# Shaping an antibody interface on a DUF1573 protein

A loop proline, offering both a nonpolar ring and a backbone carbonyl, marks the site studied here on a DUF1573 domain-containing protein from a Saprospiraceae bacterium. The binder is an antibody Fv. All structures are computed, and every verdict on binding comes from a prediction rather than a measurement.

Target sequence: MKNLGPVLTCTLIMPLFLAFTSPLPVHFDKAEHDFGIIAQGIPQKAVFILKNTSDQPLILKRVKGSCGCTATSHTQEPIVPGASTEIEATYNAKSIGSFTKTISVHTNLQDEPFVLTIKGTVKPAE

Starting design: VH: QVQLQESGPGLVAPSQSLSITCTVSGFSLTSDNINWVRQPPGKGLEWLGMIRQNGRTRYNSALKSRLSISKDNSKSQVFLKMNSLHTDDTARYYCARLWKAFLLYWGQGTTVTVSS VL: DIVLTQSPASLSASVGETVTITCRASGNVLSLLAWYQQKQGKSPQLLVYYADKLLDGVPSRFSGSGSGTQYSLKINSLQPDDFGSYYCQHSWIPSTFGGGTKLEIK

Computed backbone of the complex, before any changes:
């Protein structure tokens, strides 16, 4: 149909856009974890689920908390395309008051780290 | 148990197309990546391509214009098609399942001879 | 594409000897490298994954090492069952295999 080209070209922008967009390389179940109100001195763990949505193996080069108050755990094994892994962050809850801490996730799939957040408020243990 | 089995035509004439079926059991094609590898007689292994659980494909750079990989998840089958065959395409063709980024589970392979 | 250069192409050795096969990558493969053994007429069998991890059931006389662009497979105290062909493979996409090493036992 010779006369549908111009109009269909405009409507085909949607399919062409989808064909040109690269998938995001990873997907996190959440970017932030709020512990709410927690007791002083009782460590709290947050689990982030990371899915490899790219076409390449994913390597977690470094996972680092913004302070020594946040310990992290992650796999040393490559994550194949389509698979998921857990990143754990444990806050020690030693300092009373509100907190916001970050976790930097360095991968082979991009230069910029992915940034996760944990937050909450520590109250005296009683 | 994880099993893969290739089924192919045996003998094919030059310039024709090759079609091989990999039938799998013990796992789902919706959760795993399948790779194709060939080996000419007396020669080394050559990676041909892969199909992901979501149907995306990637191919050997030198062969991609002649290769097509597809699958039918409901039939547990993966298909390899190669067009414009040459006698150099004579080989044993394998399908294999990815495990920890590498090929642990292999079919027994099927031999395809490209000859007049 | 990353090219794997495997050496030697062929090797003869006696039972009880130690042999080393090398695999050099044209770019850093970040230890995403495996070693396979293939006996004549059989499918390849995975021996080593992630450069230095031995698959369960593979004899401990096999070991893998290396990083970056240089990798090795070592076979201590060679046994008659060890003859055959050996291949390295990286799992970046598109994947490639090394050219192979044929190991013959004298």
């Amino acid at each position: 149909m010779k006369n549908l080209g111009p109009v269909l070209t405009c409507t085909l922008i949607m399919p062409l856009f989808l064909a040109f967009t690269s998938p995001l390389p990873v997907h996190f179940d959440k970017a932030e974890h709020d512990f709410g109100i927690i007791a002083q001195g009782i460590p709290q763990k947050a689990v982030f689920i990371l899915k490899n949505t790219s076409d390449q193996p994913l390597i977690l080069k470094r996972v680092k908390g913004s302070c020594g108050c946040t310990a992290t755990s992650h796999t040393q094994e490559p994550i194949v395309p389509g698979a998921s892994t857990e990143i754990e962050a444990t806050y020690n809850a030693k300092s009373i008051g509100s907190f916001t801490k970050t976790i930097s996730v360095h991968t082979n799939l991009q230069d910029e780290p992915f940034v996760l957040t944990i937050k909450g408020t520590v109250k005296p243990a009683e | 148990q994880v099993q893969l089995q290739e089924s192919g035509p045996g003998l094919v004439a030059p310039s024709q197309s090759l079609s091989i079926t990999c039938t799998v059991s013990g796992f789902s094609l919706t959760s795993d990546n399948i790779n194709w590898v060939r080996q000419p007689p007396g020669k080394g292994l050559e990676w041909l391509g892969m199909i992901r659980q979501n149907g995306r494909t990637r191919y050997n750079s030198a062969l991609k214009s002649r290769l097509s990989i597809s699958k039918d998840n409901s039939k547990s089958q993966v298909f390899l098609k190669m067009n414009s065959l040459h006698t150099d395409d004579t080989a044993r063709y394998y399908c294999a399942r990815l495990w920890k980024a590498f090929l642990l589970y292999w079919g027994q392979g099927t031999t395809v001879t490209v000859s007049s | 594409d990353i090219v794997l250069t495997q050496s030697p192409a062929s090797l003869s050795a006696s039972v009880g000897e130690t042999v080393t096969i090398t695999c050099r990558a044209s770019g850093n493969v970040l230890s995403l490298l495996a070693w396979y053994q293939q006996k004549q007429g059989k499918s390849p069998q995975l021996l080593v994954y992630y450069a230095d991890k031995l698959l369960d059931g593979v004899p401990s006389r096999f070991s893998g090492s290396g990083s970056g662009t240089q990798y090795s497979l070592k076979i201590n105290s060679l046994q008659p069952d060890d003859f055959g062909s050996y291949y390295c493979q990286h799992s970046w996409i598109p994947s490639t295999f090394g050219g192979g090493t044929k190991l013959e036992i004298k």

Numbering is sequential along each chain. Antibody residues are marked heavy-chain or light-chain, and unmarked residues belong to the target. Each round modifies the best design so far, called the reference. Because changes come in groups, explanations are inferences.

## Round 1

The changes are heavy-chain asparagine 33 to histidine and light-chain tryptophan 92 to valine. The asparagine grazes Pro81, while the tryptophan covers Pro57, Ile59 and Asn108. Checked in silico, the pair looks like a large upgrade and becomes the reference.

The histidine lies against Val80 and Pro81 and hydrogen-bonds to the proline's backbone. The valine only brushes Gln56, but heavy-chain Ala101 now meets Pro57. A ring that both packs and bonds may outweigh the lost tryptophan contacts.

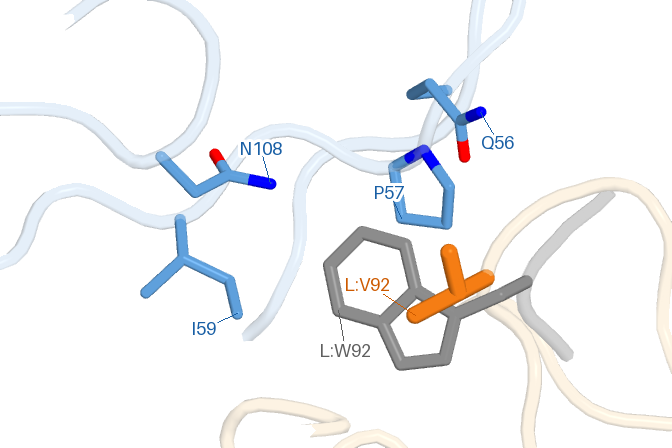
Light-chain tryptophan 92 (gray) to valine (orange), with target Gln56, Pro57, Ile59 and Asn108 in blue. Here and below, any dashes link polar atoms that lie close in one sampled model; the description keeps to bonds found in a majority of the models.

## Round 2

Heavy-chain histidine 33 to glutamine replaces that ring, and light-chain isoleucine 93 to leucine alters a residue that packs and bonds with Gln56. The pair is instructive because it greatly impairs predicted binding. No reliable pose emerges, so contacts cannot explain the loss.

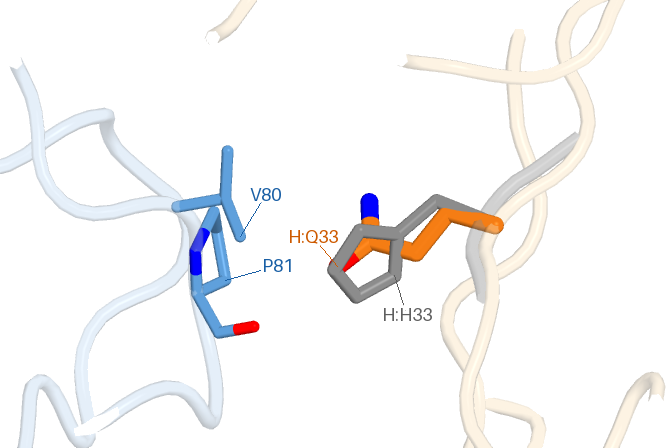
Heavy-chain histidine 33 to glutamine, overlaid on the earlier pose beside Val80 and Pro81.

## Round 3

Heavy-chain arginine 52 to valine and heavy-chain arginine 58 to tyrosine replace salt-bridge partners of Asp55; the former also contacts Ser54 and Pro81. These changes are expected to weaken binding sharply. The complex cannot be modelled confidently, though removing both charges near Asp55 may contribute.

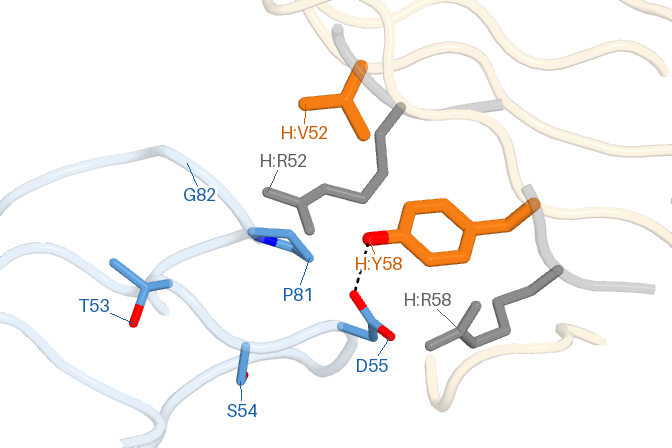
Heavy-chain arginine 52 to valine and arginine 58 to tyrosine, near Ser54, Asp55 and Pro81.

## Round 4

Light-chain leucine 32 to valine shortens a side chain touching Pro57, Ile59 and Pro78, while light-chain serine 91 to glycine removes one skimming Gln56 and Pro57. Scoring suggests poorer binding. Valine keeps Pro57 and Ile59 but misses Pro78, apparently too short to span this nonpolar patch.

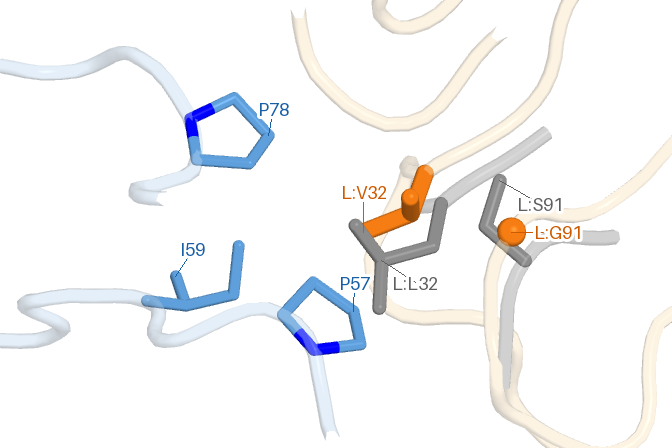
Light-chain leucine 32 to valine and serine 91 to glycine, with Pro57, Ile59 and Pro78.

## Round 5

This round combines heavy-chain arginine 52 to leucine, heavy-chain glutamine 53 to phenylalanine and light-chain leucine 30 to aspartate. The arginine pairs with Asp55, the glutamine grazes Pro81 and Gly82, and the original leucine touches Asn108. Following the changes, the modelled complex is more stable and becomes the reference.

The new leucine rests on Asp55 and Pro81, the phenylalanine covers Pro81 and Gly82, and the aspartate forms a salt bridge with Lys61. Broader packing and a new charge pair plausibly repay the lost arginine bridge.

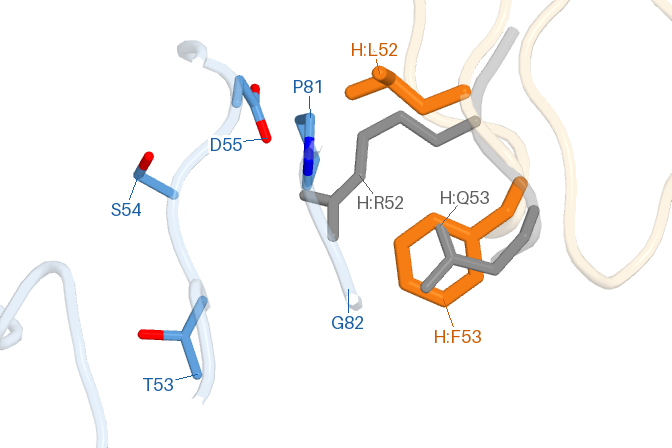
Heavy-chain arginine 52 to leucine and glutamine 53 to phenylalanine, near Asp55, Pro81 and Gly82.

## Round 6

The same contacts are revisited with heavy-chain leucine 52 to threonine, heavy-chain phenylalanine 53 to aspartate and light-chain aspartate 30 to glutamate. In silico, this looks like a downgrade. Glutamate retains the Lys61 bridge, but the smaller, polar heavy-chain residues largely release Asp55, Pro81 and Gly82, the likelier cause.

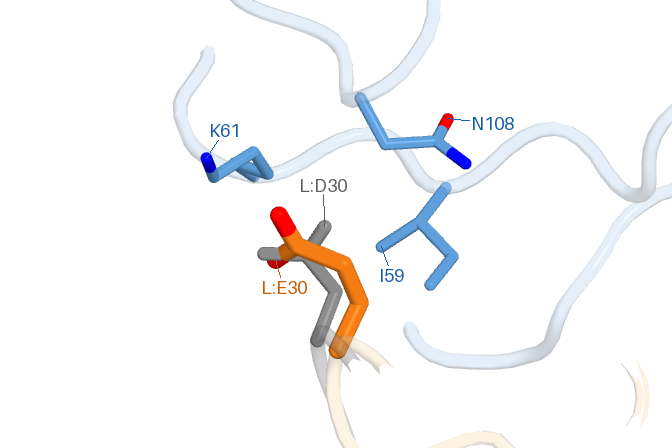
Light-chain aspartate 30 to glutamate, with Ile59, Lys61 and Asn108.

## Round 7

Heavy-chain phenylalanine 53 to asparagine and light-chain aspartate 30 to leucine replace partners of Pro81 and Lys61, respectively; heavy-chain asparagine 54 to threonine alters a residue without lasting contact. The set is expected to weaken binding. Neither new heavy-chain residue engages the target, and leucine touches Asn108 without bridging Lys61, so lost packing and charge may both matter.

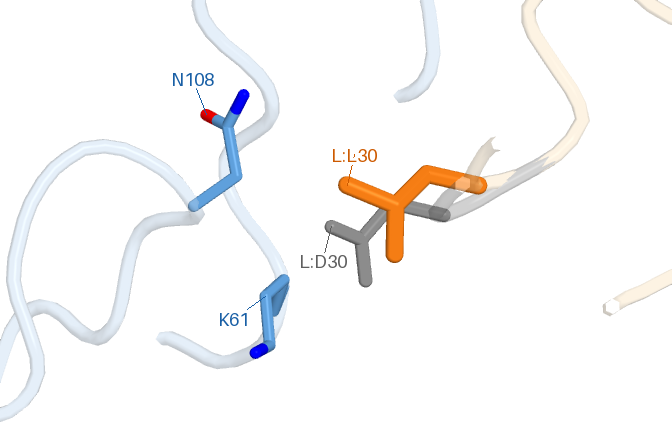
Light-chain aspartate 30 to leucine, beside Lys61 and Asn108.

## Round 8

The changes are heavy-chain leucine 52 to asparagine, heavy-chain alanine 101 to isoleucine and light-chain lysine 53 to leucine. The originals touch Asp55 and Pro81, Pro57 and Pro78, and Glu77, respectively. Scoring suggests much poorer binding.

Isoleucine keeps both its prolines, but the light-chain contact with Glu77 disappears. Asparagine scarcely reaches Pro81, and heavy-chain His33 and Phe53 also lose their hold there, suggesting that these neighbours depend on one another.

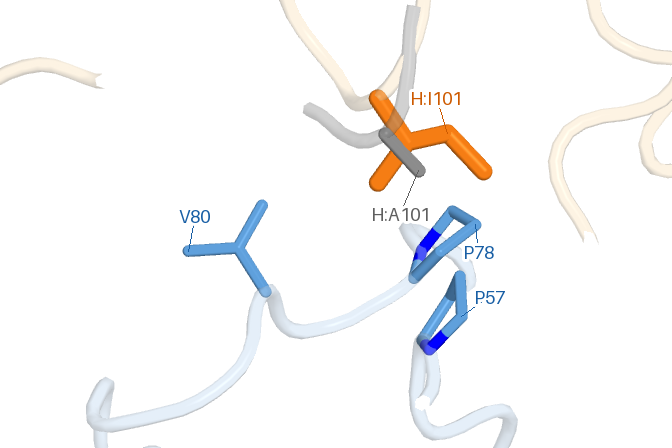
Heavy-chain alanine 101 to isoleucine, with Pro57, Pro78 and Val80.

## Round 9

Heavy-chain leucine 52 to threonine, at Asp55 and Pro81, joins light-chain isoleucine 93 to methionine, at Gln56, and heavy-chain leucine 103 to methionine, at a position without steady contact. Afterwards, the predicted complex is far less stable. Its pose is too uncertain to reveal why.

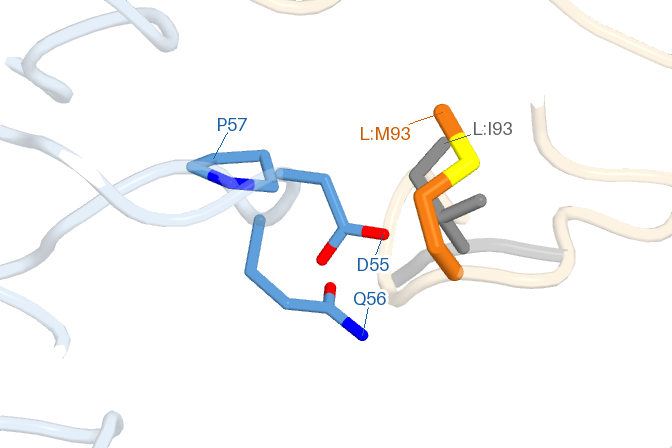
Light-chain isoleucine 93 to methionine, near Asp55, Gln56 and Pro57.

## Round 10

Heavy-chain leucine 52 to tyrosine accompanies light-chain tyrosine 50 to leucine and light-chain serine 91 to methionine. The outgoing leucine touches Asp55 and Pro81, the outgoing tyrosine spans Ile59, Gln76, Glu77 and Pro78, and the serine skims Gln56 and Pro57. Checked computationally, the set looks like an upgrade and becomes the reference.

Heavy-chain Tyr52 preserves the packing and adds a hydrogen bond to the Asp55 backbone, a plausible source of the gain. Light-chain Leu50 keeps only Pro78, and the methionine remains peripheral.

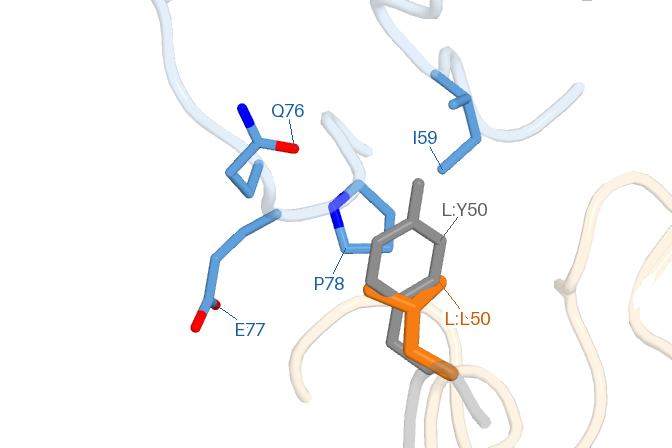
Light-chain tyrosine 50 to leucine, with Ile59, Gln76, Glu77 and Pro78.

## Round 11

Heavy-chain lysine 100 to arginine alters a salt-bridge partner of Glu77, and light-chain leucine 50 to proline alters a contact with Pro78. The pair merits a look because it impairs predicted binding. Both interactions persist, leaving the decline unexplained, although proline may strain its loop.

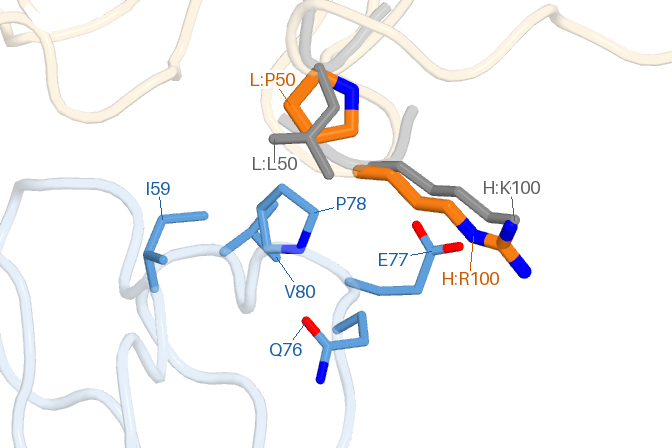
Heavy-chain lysine 100 to arginine and light-chain leucine 50 to proline, near Glu77 and Pro78.

## Round 12

Heavy-chain phenylalanine 53 to tryptophan, heavy-chain arginine 56 to isoleucine and light-chain leucine 32 to tyrosine come together. The phenylalanine covers Gly82, the arginine grazes Asp55, and the leucine spans Pro57, Ile59 and Pro78. Binding is expected to weaken greatly. Larger rings might crowd the interface, but there is no dependable pose to confirm this.

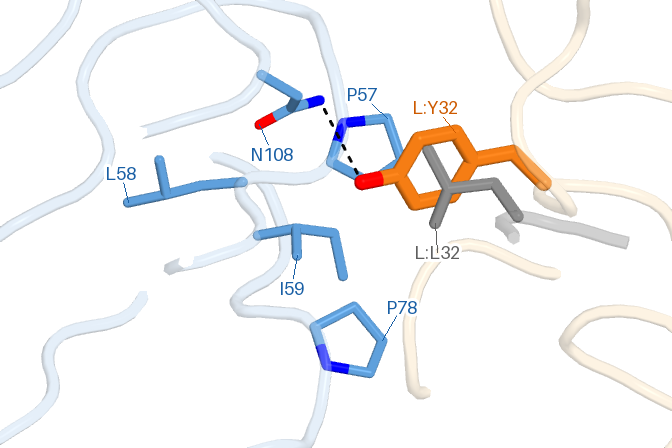
Light-chain leucine 32 to tyrosine, with Pro57, Ile59 and Pro78.

## Round 13

Heavy-chain lysine 100 to histidine replaces the partner of Glu77. Light-chain methionine 91 to phenylalanine and light-chain isoleucine 93 to leucine alter residues that respectively brush and hydrogen-bond to Gln56. Scoring suggests far poorer binding.

The light-chain contacts survive, but histidine, shorter and mostly neutral, makes no salt bridge. That loss probably matters, as may the loss of heavy-chain His33 packing against Pro81.

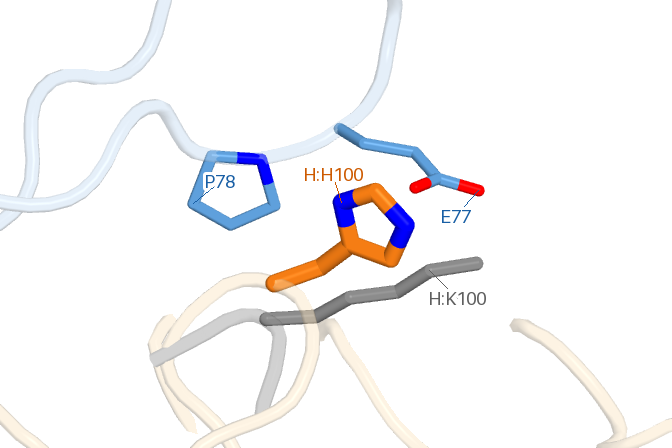
Heavy-chain lysine 100 to histidine, beside Glu77 and Pro78.

## Round 14

Heavy-chain tyrosine 52 to histidine, heavy-chain lysine 100 to valine and light-chain aspartate 30 to glutamate replace partners of Asp55, Glu77 and Lys61, respectively. Following these changes, the modelled complex is much less stable. The Lys61 bridge holds, but histidine keeps only Pro81 and valine cannot pair with Glu77, which points to the heavy-chain losses.

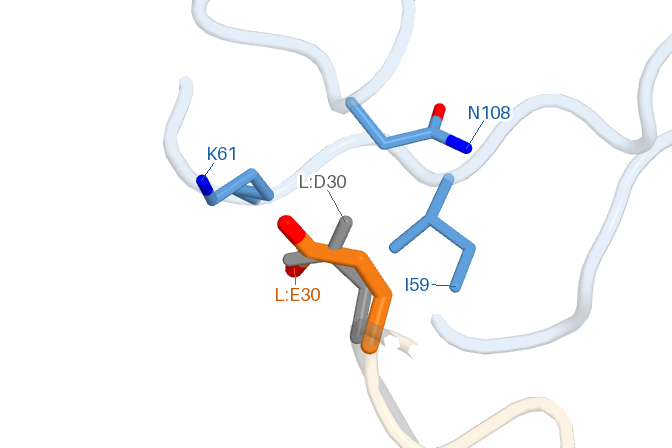
Light-chain aspartate 30 to glutamate, near Ile59, Lys61 and Asn108.

## Round 15

Heavy-chain tyrosine 52 to isoleucine and light-chain aspartate 30 to leucine replace residues bonded to Asp55 and Lys61. Checked in silico, the pair looks like a downgrade. Both positions keep their packing, but the hydrogen bond and salt bridge vanish, suggesting that nonpolar contact alone is an incomplete substitute.

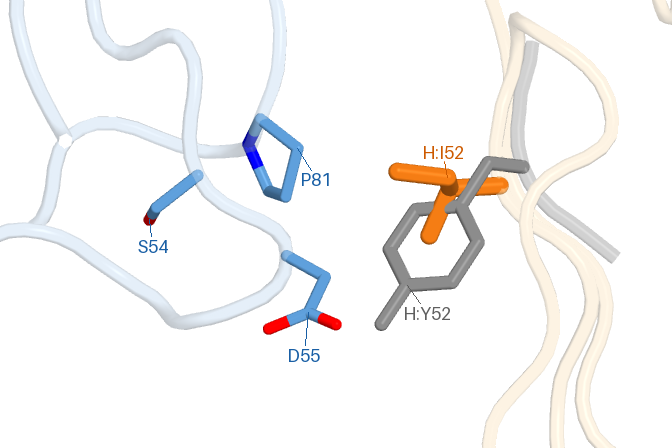
Heavy-chain tyrosine 52 to isoleucine, with Ser54, Asp55 and Pro81.

## Round 16

Heavy-chain tyrosine 52 to aspartate, at Asp55 and Pro81, joins heavy-chain phenylalanine 53 to leucine, at Gly82, and light-chain leucine 50 to arginine, at Pro78. The set is informative because it impairs computed binding.

Leucine and arginine preserve the packing, and arginine bonds to the Gln76 backbone. Aspartate, however, only skims Pro81 and may be repelled by Asp55.

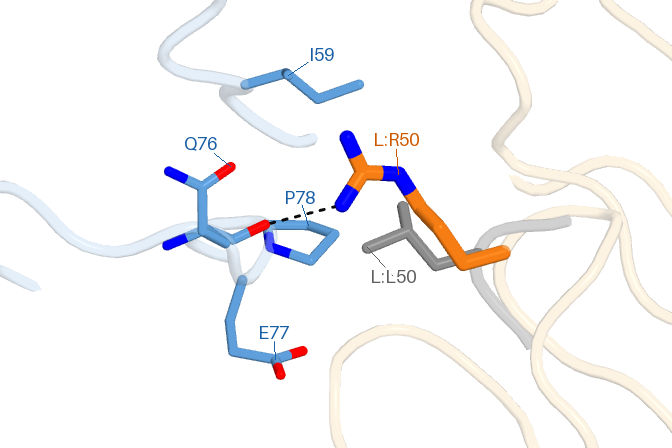
Light-chain leucine 50 to arginine, near Gln76, Glu77 and Pro78.

## Round 17

The heavy-chain changes are phenylalanine 53 to tyrosine, arginine 58 to histidine and lysine 100 to phenylalanine. The originals respectively cover Gly82, graze Asp55 and Gln56, and pair with Glu77. Binding is expected to weaken sharply.

Tyrosine keeps Gly82 and histidine gains a hydrogen bond to Asp55. These apparently cannot offset an uncharged ring against Glu77 and the loss of heavy-chain His33 packing against Pro81.

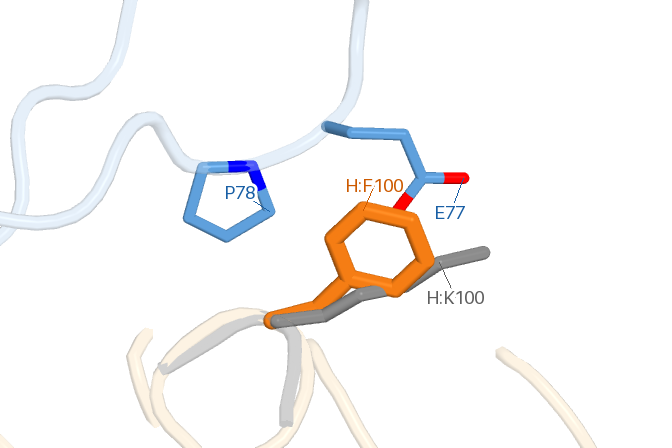
Heavy-chain lysine 100 to phenylalanine, with Glu77 and Pro78.

## What the target asks of a binder

The round 10 design is the best overall, with a confidently modelled interface and far better predicted binding than the start. It carries heavy-chain His33, Tyr52 and Phe53, and light-chain Asp30, Leu50, Met91 and Val92.

Final design: VH: QVQLQESGPGLVAPSQSLSITCTVSGFSLTSDHINWVRQPPGKGLEWLGMIYFNGRTRYNSALKSRLSISKDNSKSQVFLKMNSLHTDDTARYYCARLWKAFLLYWGQGTTVTVSS VL: DIVLTQSPASLSASVGETVTITCRASGNVDSLLAWYQQKQGKSPQLLVYLADKLLDGVPSRFSGSGSGTQYSLKINSLQPDDFGSYYCQHMVIPSTFGGGTKLEIK

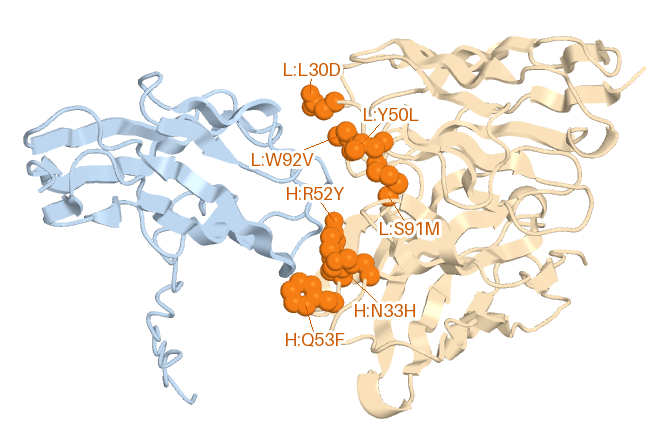
The final complex, with the target pale blue, the binder pale orange and side chains differing from the start as orange spheres.

The predictions favor rings around Pro81: heavy-chain His33 bonding to its backbone, heavy-chain Tyr52 reaching across to Asp55, and heavy-chain Phe53 covering Gly82. They also favor complementary charges, with heavy-chain Lys100 facing Glu77 and light-chain Asp30 facing Lys61. Modest aliphatic side chains, namely light-chain Leu32, light-chain Leu50 and heavy-chain Ala101, cover the patch of Pro57, Ile59 and Pro78, while the backbone of light-chain Ile93 holds Gln56.

Although no change is tested alone, the predictions argue against small polar residues at heavy-chain positions 52 and 53, a shorter or bulkier residue at light-chain position 32, and especially losing the positive charge at heavy-chain position 100.